Mutational analysis of a helical minibinder against a phage tail tube protein

The target was a phage tail tube protein from Xanthobacter, possibly a single domain of it.

Target sequence: MTQGISASGRKMLVKLGDGASPEVFAAPCAMTSRGLNRTKEVNASTSPDCDDLDAVPWTEQEVLSRSWAVSGSGKILKAHVAIWDDFFDLDTAKNLQVDITFSDATVRRYSGAAHLTEFNITGEDGDKVTYDVTLTGDGPLTAATV

Starting binder sequence: SDEEEAIEREFRRRFEFLFEMFEAFLDRFREFLEAAEGSEDEEEVRLELFIFRRELRELIENFELVRRAYREARQ

Predicted starting complex, target first:
Amino acid sequence: MTQGISASGRKMLVKLGDGASPEVFAAPCAMTSRGLNRTKEVNASTSPDCDDLDAVPWTEQEVLSRSWAVSGSGKILKAHVAIWDDFFDLDTAKNLQVDITFSDATVRRYSGAAHLTEFNITGEDGDKVTYDVTLTGDGPLTAATV
Amino acid sequence: SDEEEAIEREFRRRFEFLFEMFEAFLDRFREFLEAAEGSEDEEEVRLELFIFRRELRELIENFELVRRAYREARQ
Repeated sequence: MTQGISASGRKMLVKLGDGASPEVFAAPCAMTSRGLNRTKEVNASTSPDCDDLDAVPWTEQEVLSRSWAVSGSGKILKAHVAIWDDFFDLDTAKNLQVDITFSDATVRRYSGAAHLTEFNITGEDGDKVTYDVTLTGDGPLTAATV
Repeated sequence: SDEEEAIEREFRRRFEFLFEMFEAFLDRFREFLEAAEGSEDEEEVRLELFIFRRELRELIENFELVRRAYREARQ
């Protein structure tokens, strides 16, 4: 018998592509918190039962859209500020890969393009400077085991 | 020439991207080594080491891929 297979939060790795051909992907440093959010918007409707006008109708759902976003935060490092600054100044999306490594060493890779829509830098007395980013998906997010 | 200069600027940016990401990798690996010294969870440490080893291999492959692309662009 095998135990259930899980992943810890530290086993999520967000990689940025460099936009060239052939493209390379690598992780920015110092992310200590990471999240992938996927959302599906639905529209509820009901139809009268033409055979029984006294019947309470059941709800039906129509999928309107799918969207996704990645959030990340960590300590700011000199080597990586320019990467985030340059990305924020782009009008075009960059390709991303989000790798989740499970305890059996398999990797689930989510791939898609995103804009950097927030880049915040925060300082508190007595602590190192931190940053957070929001990457907003532009188009589909696809998944595969690699 | 202007075309040659454009190629040099492009690949300078690509190599700089990879060097910055390699520096990031080294910082994370250094922190992992410090944390692993005190850890009693050997299975977790082995999994993290496997992930770092895989990431290092990918970084090396990225450098080689960009180097090949640079050579081809200069032909």

All structures, and all gains, losses and neutral effects described here, were computed rather than measured.

The first trial introduced Phe17Ser into the binder's first helix, where the phenylalanine lay against target Asp18, Val24 and Ala26. This form was predicted to perform worse than the starting design. Serine made no stable contact, the binder shifted, and its Met21 lost target Ala27 and Pro28. The large ring probably helped to seat the helix.

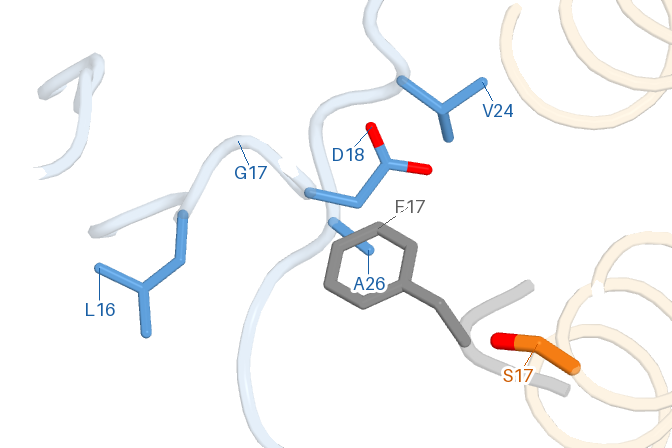
Phe17Ser near target Asp18, Val24 and Ala26, with the old side chain in gray, the new one in orange and target residues in blue. The close-ups each come from a single predicted structure, whose polar contacts are dashed; a bond that most other predictions lack is treated as absent in the text.

The second trial combined Phe17Gln/Glu20Asp/Leu47Lys. Besides the Phe17 contacts, this involved Glu20, which touched target Ile83 and formed a backbone hydrogen bond with His80, and Leu47, which rested on target Lys11, Ser103 and Ala105. Predicted engagement was severely impaired, and no reliable binding arrangement emerged. Making two hydrophobic contact residues polar may have been costly, although the three effects could not be separated.

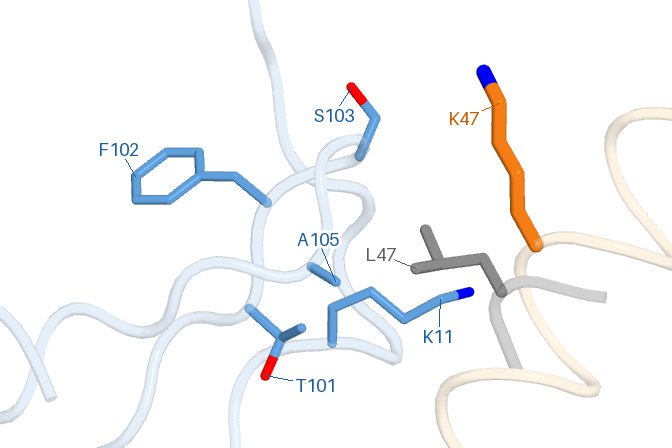
Leu47Lys near target Lys11, Ser103 and Ala105.

The third trial tested Arg14Glu. In the first helix, the arginine formed a salt bridge with target Asp18, lay against Ala20 and hydrogen-bonded to the backbone of Pro22. The computed affinity trailed far behind that of the starting design, and the binder could not be placed with confidence. Glutamate presumably lost both polar interactions while bringing a negative charge to an acidic loop.

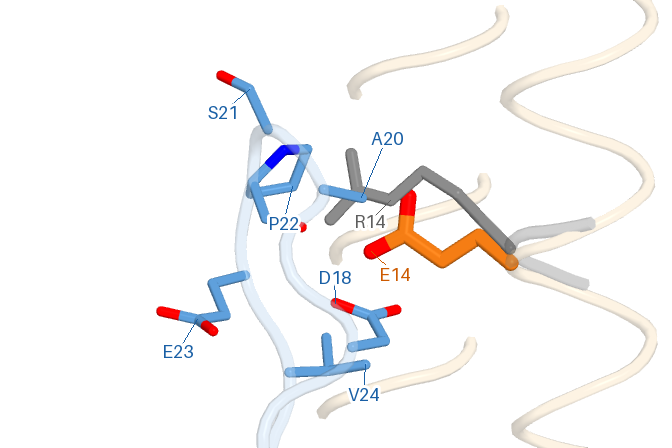
Arg14Glu beside target Asp18, Ala20 and Pro22.

In the fourth trial, Arg71Ile replaced a second-helix residue that had no persistent contact with the target. The modelled complex showed essentially unchanged binding. Isoleucine made no contact either, consistent with a position outside the interface, and the mutation was not kept.

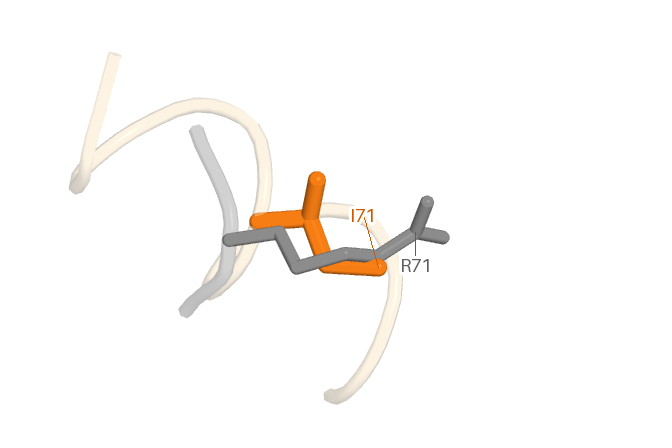
Arg71Ile, with no target residue close enough to be drawn.

The fifth trial applied Glu55Arg to the second helix, where the glutamate grazed target Leu13 and Ala27. This form was expected to perform worse than the starting design. Arginine settled against target Leu13, but binder Leu47 lost target Ala105. A positive charge may have been poorly suited to a strand that also bears target Lys11 and Lys15.

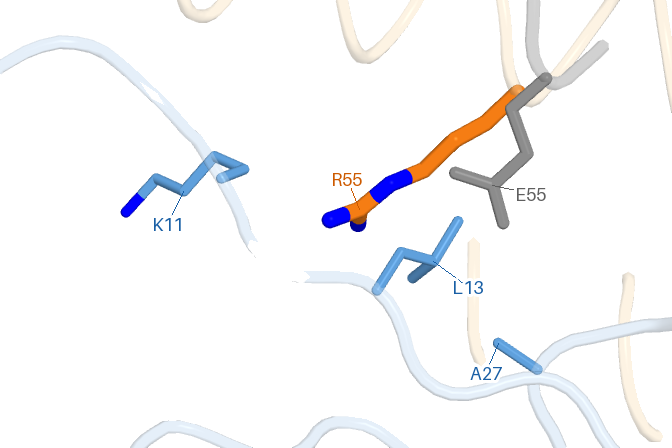
Glu55Arg near target Lys11, Leu13 and Ala27.

The sixth trial introduced Phe50His at a second-helix position resting on target Ala105. Engagement was predicted to be enhanced, and this variant became the current lead. Histidine kept the same contact, so the contacts did not explain the gain. A smaller, more polar ring may simply have suited the site better.

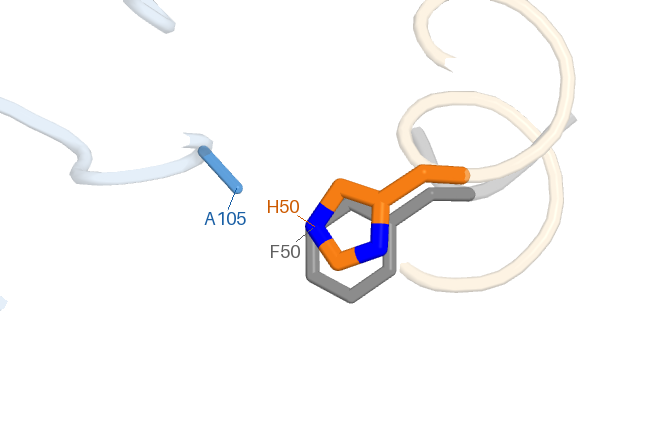
Phe50His beside target Ala105.

The seventh trial returned to Glu55Arg, now in the His50 background, where the glutamate lay against target Leu13. The computed affinity fell far short of that of the current lead. Arginine retained Leu13 and binder Glu44 gained a salt bridge with target Arg10, but binder Phe17 lost target Val24. The repeated loss suggested that reaching Leu13 did not compensate for the charge or length of arginine.

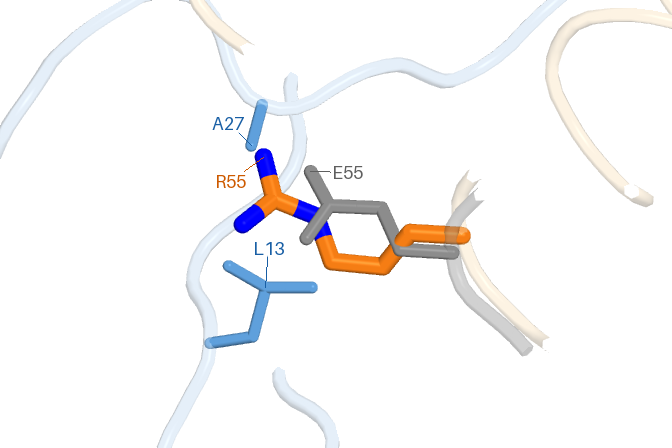
Glu55Arg near target Leu13 and Ala27.

In the eighth trial, Phe32Leu altered a first-helix residue that only brushed target Arg10. The modelled complex showed impaired binding relative to the current lead. Leucine had no stable target contact. So marginal a loss hardly accounted for the result, and the ring may also have supported the binder's own fold.

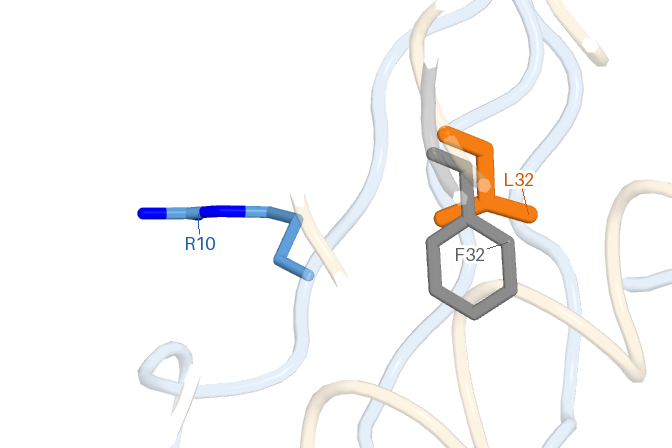
Phe32Leu near target Arg10.

The ninth trial tested Ile51Thr in the second helix, where the isoleucine bridged target Lys11 and Thr101. This form was predicted to perform worse than the current lead. Threonine kept only Lys11, and binder Arg28 lost target Ala30, although binder Glu44 paired with target Arg10. The smaller, more polar side chain apparently could not span the two strand residues.

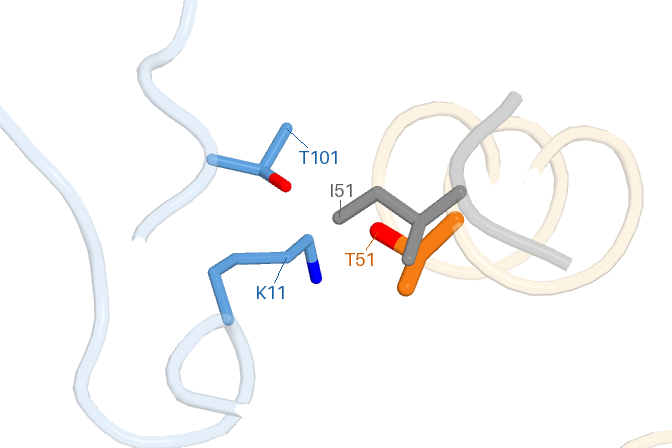
Ile51Thr beside target Lys11 and Thr101.

The tenth trial combined Phe32Leu/Glu55Val/Leu65Asp, at positions that respectively grazed target Arg10, lay on Leu13 and covered Pro22. Predicted engagement was greatly impaired relative to the current lead. Leu32 made no stable contact, Val55 scarcely reached target Leu13, and Asp65 left target Pro22 and only brushed Val24. Binder Glu48 also lost target Arg10 and Lys11, while binder Arg54 gained a salt bridge with target Asp99. Phe32Leu had already been unfavorable alone, and replacing a nonpolar proline contact with a charge plausibly added to the cost.

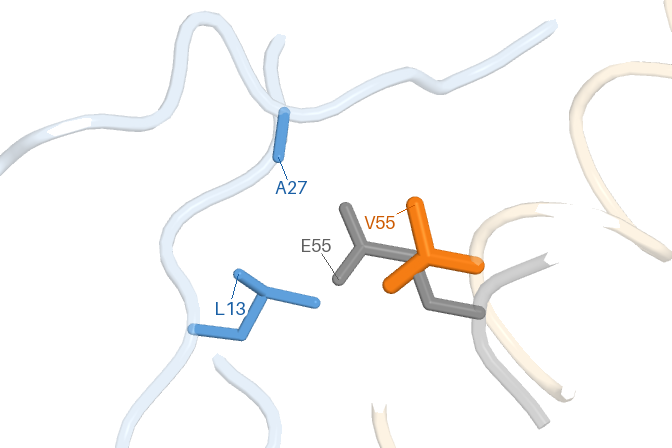
Glu55Val near target Leu13 and Ala27.

The eleventh trial introduced Arg14Gln/Asp27Glu/Glu58Asp. Arg14 held the target loop around Asp18, Asp27 lightly touched target Leu77, and Glu58 formed salt bridges with target Lys15 and Arg109, close to the like-charged Asp99. The computed affinity was far below that of the current lead, and no dependable complex was obtained. Neutralizing position 14 and shortening position 58 could have disrupted ion pairs on both helices, though neither change was tested alone.

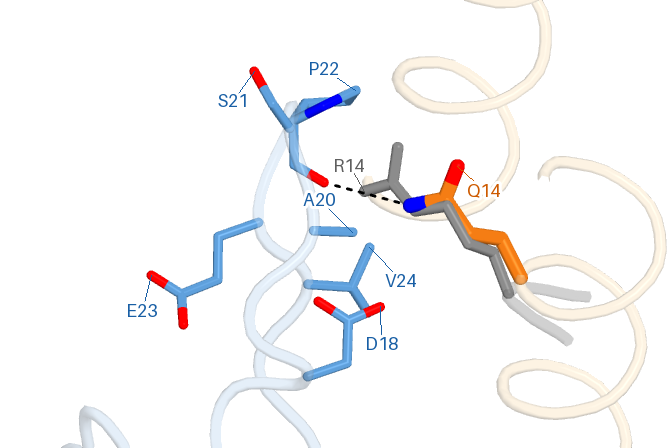
Arg14Gln beside target Asp18, Ala20 and Pro22.

In the twelfth trial, Glu16Arg reversed the charge of a first-helix residue with no lasting target contact. The modelled complex showed improved binding, and the variant became the current lead, retaining His50. Arg16 itself stayed clear of the target, but binder Arg13 gained a hydrogen bond to the backbone of target Asp18. Binder Glu48 lost its salt bridge with target Arg10, and binder Arg54 lost target Val107. The benefit was probably indirect, perhaps reflecting a more positive surface near the acidic loop.

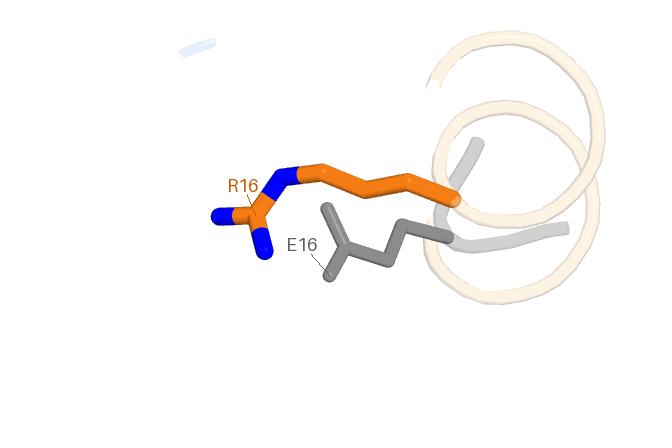
Glu16Arg, with no target residue near enough to be shown.

The thirteenth trial tested Phe17Arg, removing the ring that lay on target Asp18 and Val24. This form was expected to perform much worse than the current lead. Arginine only grazed target Ile83, the binder shifted, and its Arg13 lost the new hydrogen bond. As with serine, binder Met21 lost target Ala27 and Pro28, suggesting that position 17 needed hydrophobic bulk rather than size alone.

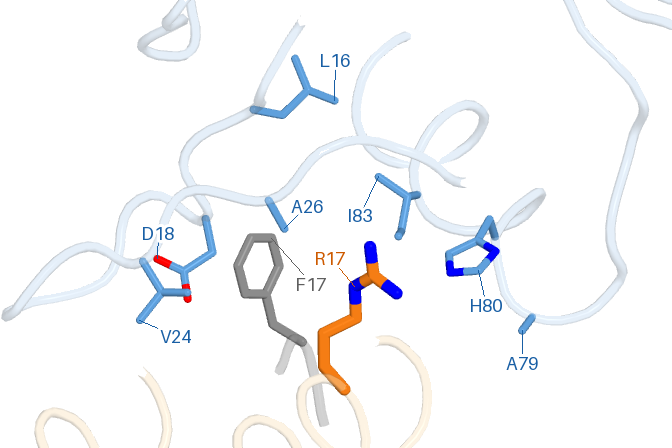
Phe17Arg among target Asp18, Val24, Ala26 and Ile83.

The fourteenth trial combined Arg14Met/Arg28Val/Leu47Asp. Arg14 again bound the target's Asp18 loop, Arg28 rested on target Ala30, and Leu47 loosely touched target Thr101, Phe102, Ser103 and Ala105. Predicted engagement was sharply impaired relative to the current lead, with no credible placement of the binder. Methionine could not reproduce the polar bonds of Arg14, which was a likely contributor, although the other two mutations may also have mattered.

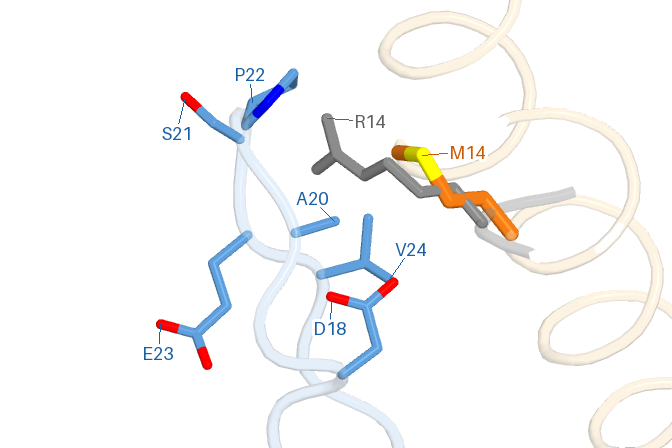
Arg14Met beside target Asp18, Ala20 and Pro22.

The fifteenth trial shortened a second-helix residue through Glu48Asp, where the glutamate made only slight contact with target Lys11. The computed affinity roughly equalled that of the current lead, and the mutation was not carried forward. Aspartate formed salt bridges with target Arg10 and Lys11, and binder Leu47 gained target Ser103. Such ion pairs may have been worth little once the cost of displacing water was paid.

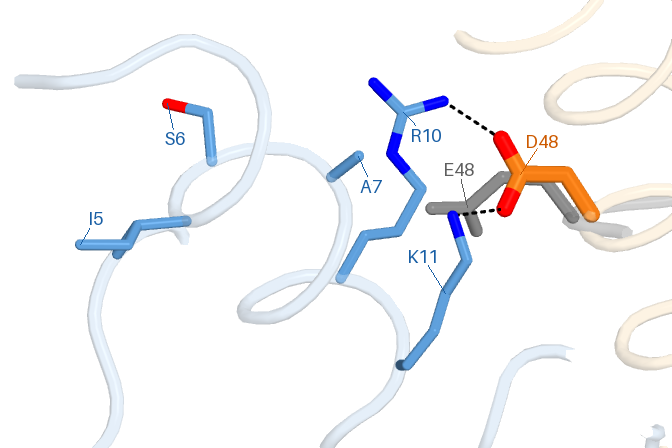
Glu48Asp near target Arg10 and Lys11.

The sixteenth trial introduced Glu20Val/Phe52His/Ala69Leu. Glu20 now only skimmed target Ile83, Phe52 had no stable target contact, and Ala69 scarcely reached target Pro22. The modelled complex showed improved binding over the current lead, and all three mutations were kept. Val20 nestled against target His80 and Ile83, Leu69 covered target Pro22, and His52 remained out of contact. Binder Met21 gained target Leu16 and binder Arg28 hydrogen-bonded to the backbone of target Pro28, while binder Val66 lost target Val24. Better nonpolar packing was a plausible explanation, but no single mutation could be credited.

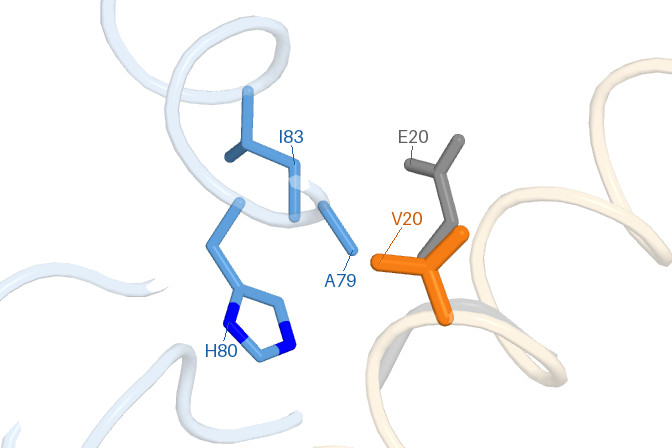
Glu20Val beside target Ala79, His80 and Ile83.

The best design overall therefore carried Glu16Arg/Glu20Val/Phe50His/Phe52His/Ala69Leu. It was predicted to bind far better than the starting design, through a confidently modelled interface.

Final binder sequence: SDEEEAIEREFRRRFRFLFVMFEAFLDRFREFLEAAEGSEDEEEVRLELHIHRRELRELIENFELVRRLYREARQ

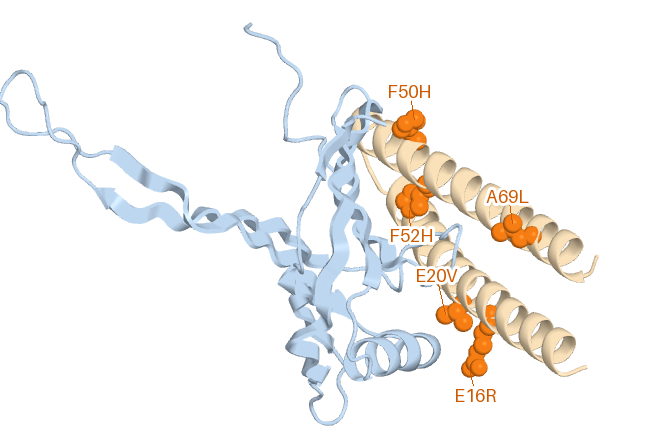
The whole final complex, with the target in pale blue, the binder in pale orange and the side chains that differ from the start as orange spheres.

For this target, the predictions favored a first helix with arginine at position 14, bonding to target Asp18 and Pro22, and a large hydrophobic ring at position 17, next to the packing of binder Met21. On the second helix, they favored isoleucine at 51 across target Lys11 and Thr101, and histidine over phenylalanine at 50. Arginine at 16 helped without touching the target. Nonpolar residues at 20, 47, 65 and 69, and glutamate at 58 facing target Lys15 and Arg109, were supported less directly, by the modelled contacts and combined mutations. The changes to avoid were replacing Arg14, making position 17 or 51 polar, shrinking Phe32 and placing arginine at 55, while additional salt bridges at 48 brought no predicted advantage.